Scientist: The target is a type II toxin-antitoxin system PemK/MazF family toxin from Synechococcales.

Target sequence: MAERGRLYLWPRNRSLGDSKARPVLVIAPDVATRHSRRWVVLPLSTEQRLGSNPLAYMLEPSPSNGLRQTSFVMTWLPTAVHADQLQGPLGRLAAGELKAITAAVIQSLDLHCQEPWQPNGDQR

Starting antibody Fv, with heavy (HC) and light (LC) chains each numbered sequentially: VH: EVQLVQSGAEVKKPGSSVKVSCKASGYTFTEHHIHWVRQAPGQGLEWIGEIFPFEGITNYNQKFKDRATLTVDKSTSTAYMELSSLRSEDTAVYYCARVYIDEGGYPAFDIWGQGTLVTVSS VL: DIQMTQSPSSVSASVGDRVTITCKASQGIKKYLAWYQQKPGKSPKLLIYATGNLGSGVPSRFSDSGSGTDFTLTISSLQPEDFATYFCQQLYKWPVTFGGGTKVEIK

Backbone model:
Amino acid sequence: MAERGRLYLWPRNRSLGDSKARPVLVIAPDVATRHSRRWVVLPLSTEQRLGSNPLAYMLEPSPSNGLRQTSFVMTWLPTAVHADQLQGPLGRLAAGELKAITAAVIQSLDLHCQEPWQPNGDQR
Amino acid sequence: EVQLVQSGAEVKKPGSSVKVSCKASGYTFTEHHIHWVRQAPGQGLEWIGEIFPFEGITNYNQKFKDRATLTVDKSTSTAYMELSSLRSEDTAVYYCARVYIDEGGYPAFDIWGQGTLVTVSS
Amino acid sequence: DIQMTQSPSSVSASVGDRVTITCKASQGIKKYLAWYQQKPGKSPKLLIYATGNLGSGVPSRFSDSGSGTDFTLTISSLQPEDFATYFCQQLYKWPVTFGGGTKVEIK
Repeated sequence: MAERGRLYLWPRNRSLGDSKARPVLVIAPDVATRHSRRWVVLPLSTEQRLGSNPLAYMLEPSPSNGLRQTSFVMTWLPTAVHADQLQGPLGRLAAGELKAITAAVIQSLDLHCQEPWQPNGDQR
Repeated sequence: EVQLVQSGAEVKKPGSSVKVSCKASGYTFTEHHIHWVRQAPGQGLEWIGEIFPFEGITNYNQKFKDRATLTVDKSTSTAYMELSSLRSEDTAVYYCARVYIDEGGYPAFDIWGQGTLVTVSS
Repeated sequence: DIQMTQSPSSVSASVGDRVTITCKASQGIKKYLAWYQQKPGKSPKLLIYATGNLGSGVPSRFSDSGSGTDFTLTISSLQPEDFATYFCQQLYKWPVTFGGGTKVEIK
């Protein structure tokens, strides 16, 4: 089963200022999660003021995602973690939610290119 | 084979407590939430709560939160449901169930224990 | 809480009949609904979930439809082993809730 889209608990992380374990969303693609134990995740926060932040993706608690409180995916904070530290899984997001969060990450990091990326494209 | 096997039937007096066990096998116990559901004789299904076995984090139906306690023992892959202050209306079959979440994010209770009859009578 | 209203409460049917059971949610639940079969003295068994996803070993005569608030379970040609009680369940929001059940009886 794909790891991208799963929620885990990440133990207390002093670099994020945490006093307790925090939910994180795996955004690393399957090729990365199958071949590396270092995964990119997005941390979640229950800080309600984030509801006015257009880059914070709100998740209501549900049986599918395993959350207990309204939470916000902080799409501007992609974070590398060692996968062995992750506890769970707590649950999984729906494909539509994951697609919307991906779009928000692209916006958060200003990843839109005014000139389209072309792969090593002229092999002549 | 994936299985949930529950402890045997119990007869209890009003005011006492019951603790039902649910032993999991055939899968990684800490990767799936365990839910508890009861069914009074001839009645429908009523959700009691759920537990995330990795951390022991629980979520209860408000109706039961003052009387139900869900726990796990990871070393034996066993979930427990304790219900205190028993009354006659607590007479029911108590089920544990595993939730499965598919790749689209859709959950279902795919495996159920066989049920434990708890009879509360004076 | 999301209330699940199931109808009819019972149906009498003969082998070979088409049986349709409905389940209505008090608010939108998208496709976060599951159907279970329960025979007397047995635990529930997953039939189908999230519109079109059959449980393990479930015959293709079972189908479902719906999204949002209105859902149906259909047994296209009733077999003797299908006389049972059927429950719907929403898994969209906490707390998890069930319909009241539909008993399918031999006519």

All the structures and binding effects we discuss are computed predictions rather than measurements.

The first trial is Y to E at HC position 100, in CDR-H3. Which way does binding move?

Colleague: Predicted binding stays about level, so the starting sequence remains the working design. Tyrosine and glutamate both only graze target M1, which may be why such different side chains are interchangeable. HC I101 picks up a contact with target G91, to no evident advantage.

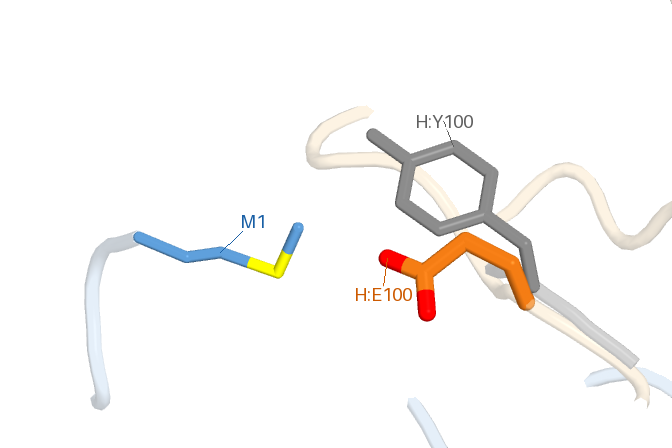
Y to E at HC position 100 near target M1, with the old side chain gray, the new one orange and target residues blue. Only one of the repeated predictions is pictured each time, with dashes for its possible hydrogen bonds; the text goes by what most predictions agree on, which may be fewer bonds.

Scientist: Is E to D at HC position 103 likely to hurt the interaction?

Colleague: Yes, it is predicted to hurt badly. This CDR-H3 glutamate rests against target M1, whereas the aspartate variant cannot be placed reliably. The charge is the same, so the extra reach of glutamate probably matters.

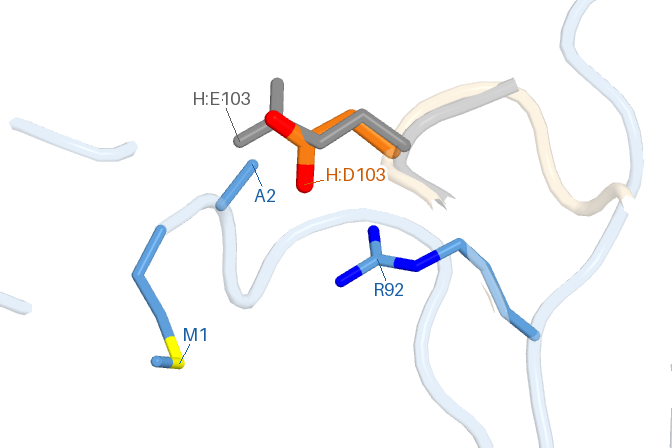
E to D at HC position 103, with target M1, A2 and R92.

Scientist: Does F to A at HC position 54, in CDR-H2, favour or disfavour binding?

Colleague: It strongly favours predicted binding and enters the working design. Alanine sits against target Q87 just as phenylalanine does, and HC P107 gains contact with target P63. Perhaps removing the bulky ring lets the antibody settle better, though the local contacts do not explain so large an effect.

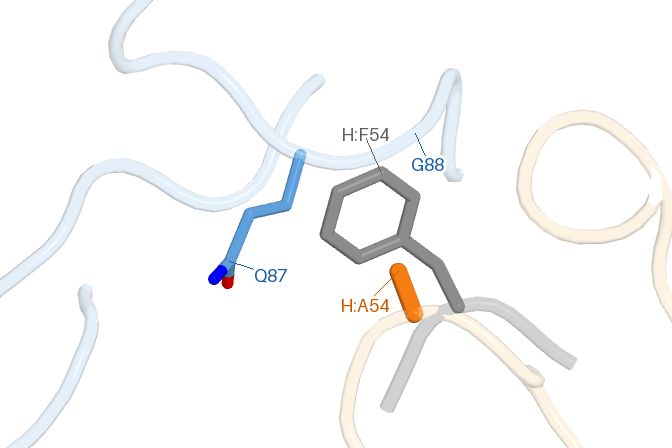
F to A at HC position 54, with target Q87 and G88.

Scientist: Any binding benefit from P to R at HC position 107?

Colleague: None, it is a major predicted liability. The CDR-H3 proline lies against target P63 and S64, and with arginine no dependable binding arrangement emerges. A compact ring that restrains the backbone plausibly suits this spot better than a long, charged chain.

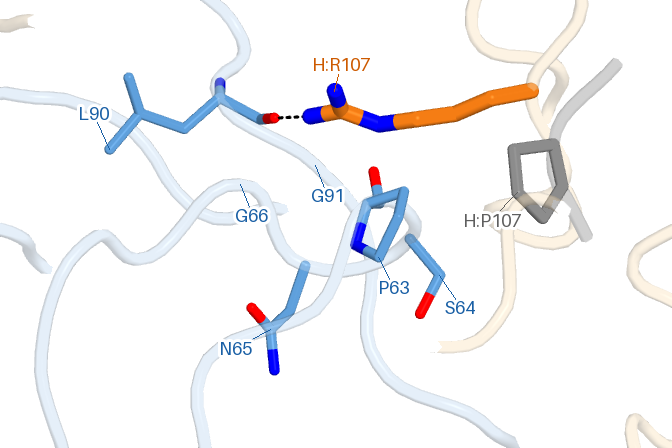
P to R at HC position 107, with target P63, S64, N65, G66, L90 and G91.

Scientist: What happens to affinity with E to L at HC position 31, in CDR-H1?

Colleague: Predicted affinity falls sharply. Glutamate leans on target P89, while the leucine variant's placement is uncertain. Leucine might seem a natural partner for proline, so the contacts offer no clear reason for the loss.

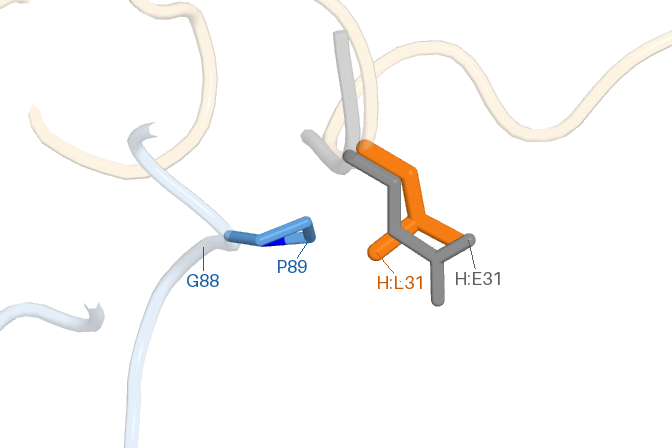
E to L at HC position 31, with target G88 and P89.

Scientist: Is H to I at HC position 33, in the same loop, a gain or a loss?

Colleague: A large predicted loss. Histidine hydrogen-bonds to the backbone of target L90, but isoleucine has no polar group and can only press against that residue. HC E31 and F52 also lose their packing with target P89. New contacts, HC F52 with target Q87 and LC Y32 with target S64, apparently fail to compensate.

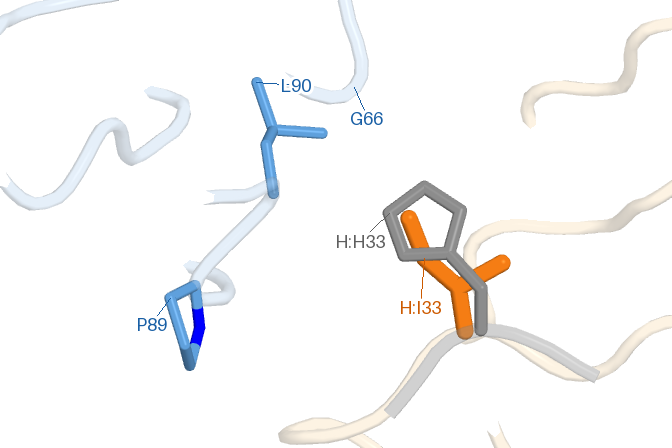
H to I at HC position 33, with target G66, P89 and L90.

Scientist: In which direction does V to I at HC position 99 take binding?

Colleague: Upward. Modelled binding improves, and the working design takes this change. Valine at this CDR-H3 position makes no consistent contact, while isoleucine just reaches target P63. HC P107 gives up its own contact with that proline, so the added carbon may be filling the space beside it more effectively.

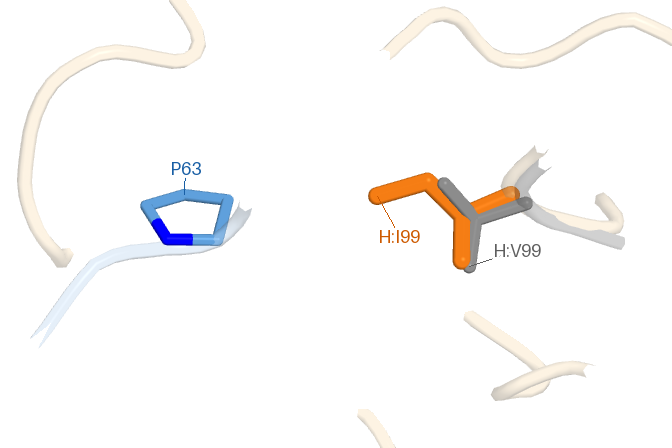
V to I at HC position 99, with target P63.

Scientist: Would W to L at LC position 94, in CDR-L3, harm the interaction?

Colleague: Yes, the expected harm is severe. Tryptophan spreads across target P61, S62 and P63 and hydrogen-bonds to the backbone of target L67. Leucine retains only the S62 and P63 contacts. Hydrophobicity alone seems insufficient without the broad ring and its NH donor.

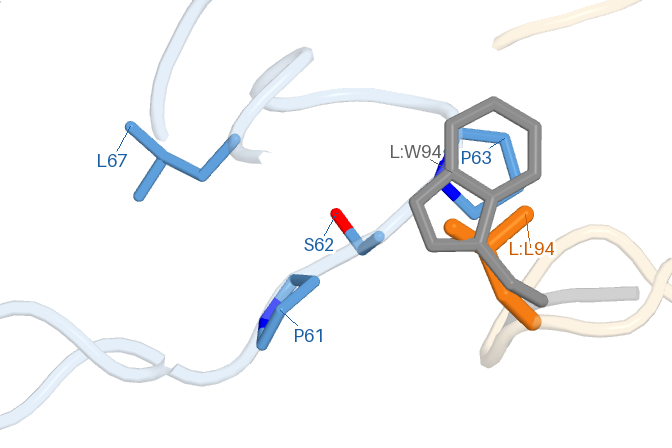
W to L at LC position 94, with target P61, S62, P63 and L67.

Scientist: Next door, is K to R at LC position 93 favourable or unfavourable?

Colleague: It is predicted to favour binding, and it joins the working design. Lysine only brushes target P63, whereas arginine settles against target E60. Its broad, positive guanidinium group plausibly suits that acidic neighbour, although the model shows packing rather than a salt bridge.

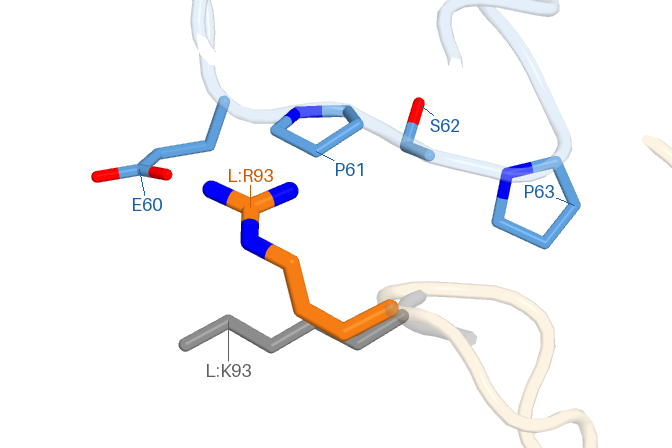
K to R at LC position 93, with target E60, P61, S62 and P63.

Scientist: Does W to N at LC position 94 bring any benefit?

Colleague: No, it is a serious liability for computed binding. In place of tryptophan's hold on target P61 to P63 and the L67 backbone, there is no trustworthy pose. Asparagine can donate a hydrogen bond but, like leucine, probably lacks the surface to cover this loop.

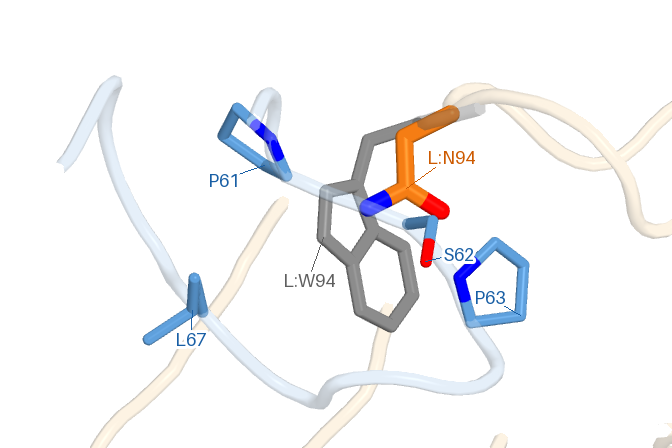
W to N at LC position 94, with target P61, S62, P63 and L67.

Scientist: How does affinity respond to T to L at HC position 58, in CDR-H2?

Colleague: Predicted affinity falls. Both residues make only glancing contact with target R68, so the interface does not account for it. Threonine may be better at supporting the local antibody structure.

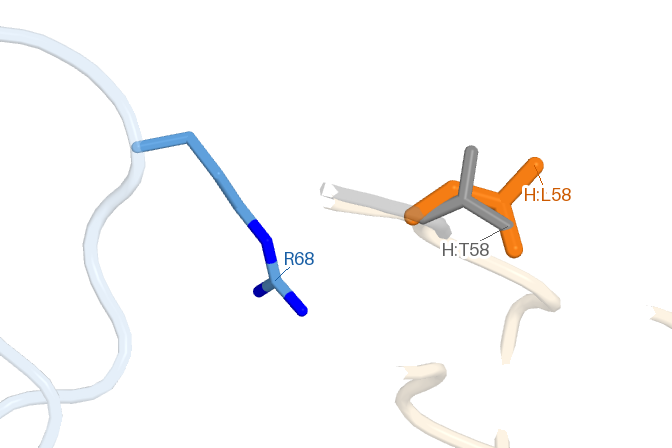
T to L at HC position 58, with target R68.

Scientist: Would you call E to A at HC position 31 a gain or a loss?

Colleague: A loss, by the prediction. Glutamate's packing against target P89 dwindles to a light touch on target G88 and P89. Since the larger leucine also does poorly, size is unlikely to be the whole story, and glutamate's charge or polarity may contribute.

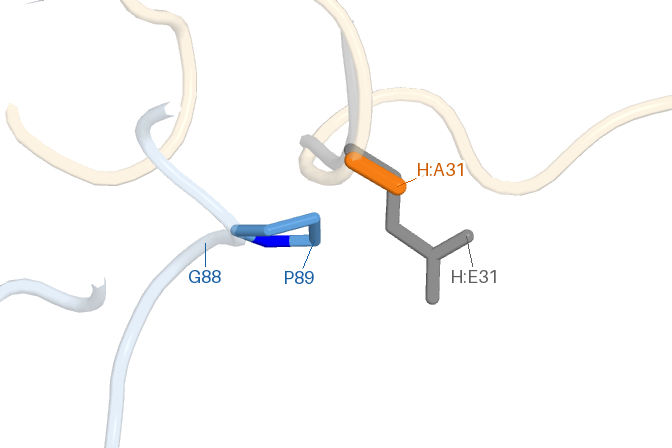
E to A at HC position 31, with target G88 and P89.

Scientist: Which way does binding go with E to N at HC position 55?

Colleague: Computed binding deteriorates. This CDR-H2 glutamate lies against target L9, on a strand, and target Q87, to which it also hydrogen-bonds. Asparagine scarcely reaches either, suggesting that it is too short, though it also lacks the charge. The bond from HC H33 to the target L90 backbone disappears as well.

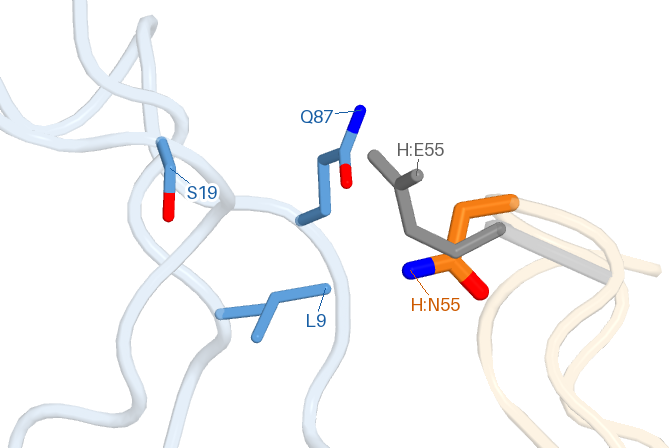
E to N at HC position 55, with target L9, S19 and Q87.

Scientist: Is R to N at LC position 93 likely to weaken the interaction?

Colleague: Yes, the predicted weakening is large. Arginine's contact with target E60 gives way to faint ones with target P61 and P63, and LC W94 loses its bond to the target L67 backbone. HC I101 gains contact with target G91, without rescuing the variant. Arginine may both engage the target and steady the neighbouring tryptophan.

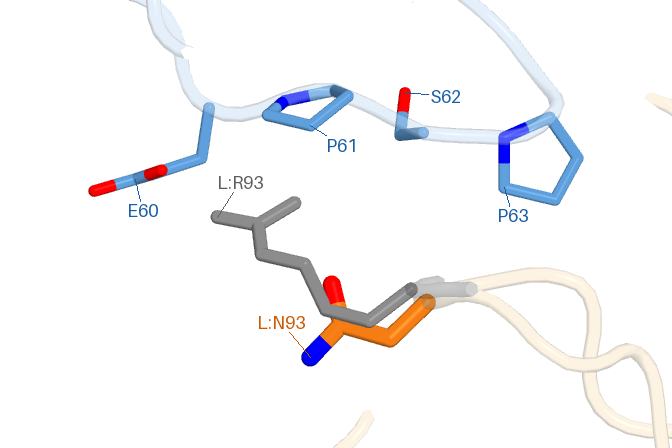
R to N at LC position 93, with target E60, P61, S62 and P63.

Scientist: Does G to W at HC position 104, in CDR-H3, work for or against binding?

Colleague: Heavily against it, in the model. Either residue merely skims target R92 through A95, so the bulk adds no real packing. Meanwhile HC E103 loses the hydrogen bond it makes to the target A2 backbone in the working design. Glycine probably permits a loop shape that positions that glutamate.

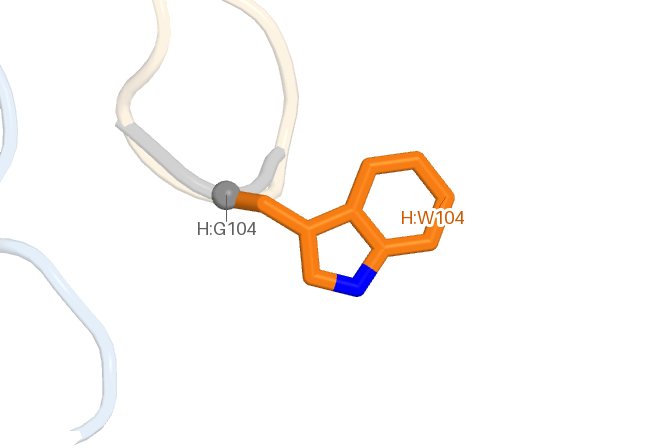
G to W at HC position 104, with no target residue near enough to be drawn.

Scientist: Any benefit from H to Q at HC position 33?

Colleague: Neither benefit nor harm is predicted, so histidine stays. Glutamine keeps the bond to the target L90 backbone, though not the one histidine now makes to target R68. HC F52 trades contact with target P89 for target Q87. Set beside isoleucine, this suggests that the backbone bond is the more important job here.

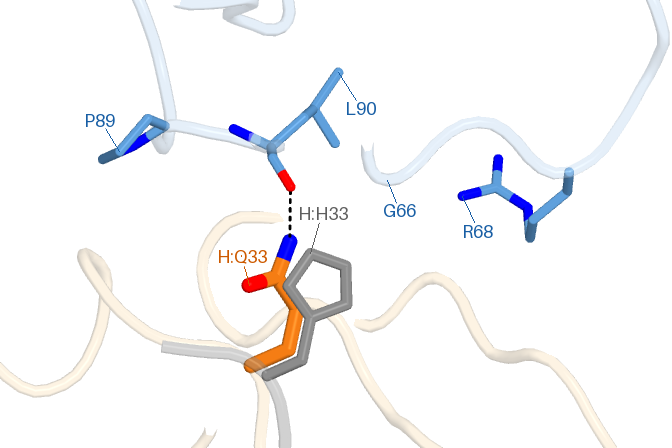
H to Q at HC position 33, with target G66, R68, P89 and L90.

Scientist: What does N to Q at HC position 59, in CDR-H2, do to affinity?

Colleague: Expected affinity holds steady, and the working design keeps asparagine. Both amides rest against target R68, so the extra length seems to be tolerated without adding anything.

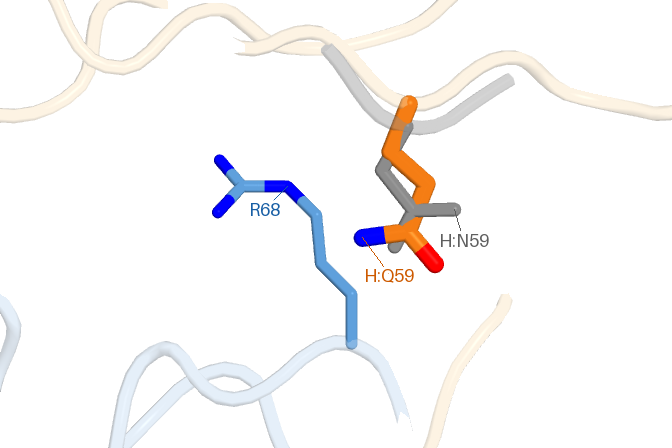
N to Q at HC position 59, with target R68.

Scientist: Which design comes out best overall?

Colleague: The one combining F to A at HC position 54, V to I at HC position 99 and K to R at LC position 93. Its predicted binding is far better than that of the starting design, and its interface is modelled with confidence.

Final sequence: VH: EVQLVQSGAEVKKPGSSVKVSCKASGYTFTEHHIHWVRQAPGQGLEWIGEIFPAEGITNYNQKFKDRATLTVDKSTSTAYMELSSLRSEDTAVYYCARIYIDEGGYPAFDIWGQGTLVTVSS VL: DIQMTQSPSSVSASVGDRVTITCKASQGIKKYLAWYQQKPGKSPKLLIYATGNLGSGVPSRFSDSGSGTDFTLTISSLQPEDFATYFCQQLYRWPVTFGGGTKVEIK

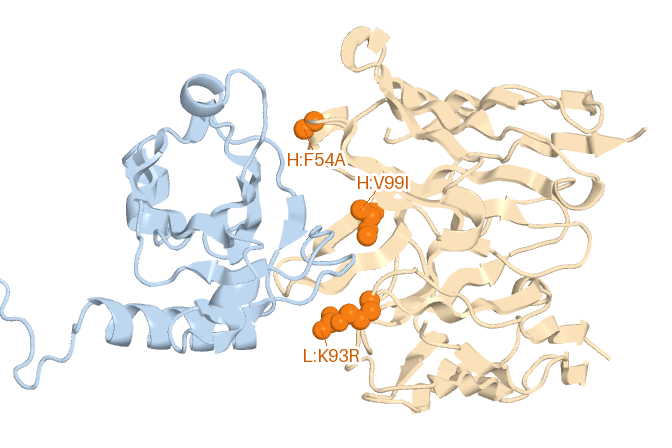
The whole final complex, with the target pale blue, the binder pale orange and side chains that differ from the start as orange spheres.

Scientist: So what does this target want from a binder?

Colleague: The predictions favour close packing on its loops, secured by hydrogen bonds to their backbone. Along target E60 to L67, that means tryptophan at LC 94 and arginine at LC 93, with nonpolar LC L91 and HC I99, I101 and P107 around target P63 and S64. Target R68 forms a salt bridge with HC E50, which no trial varies, and accepts either amide at HC 59.

Along target Q87 to L90, aromatic HC F52 supplies broad packing. Around it, the predictions prefer glutamates at HC 31 and 55, a hydrogen-bonding histidine or glutamine at HC 33, and a small alanine over phenylalanine at HC 54. At the target's N-terminus they favour glutamate at HC 103, with glycine beside it.

They argue against shortening those glutamates, shrinking LC 93 or 94, and putting large side chains at HC 104 or 107. They also disfavour swapping the polar residues at HC 31, 33 and 58 for aliphatic ones. The added hydrophobic bulk they do reward is modest: a single carbon at HC 99, within reach of target P63.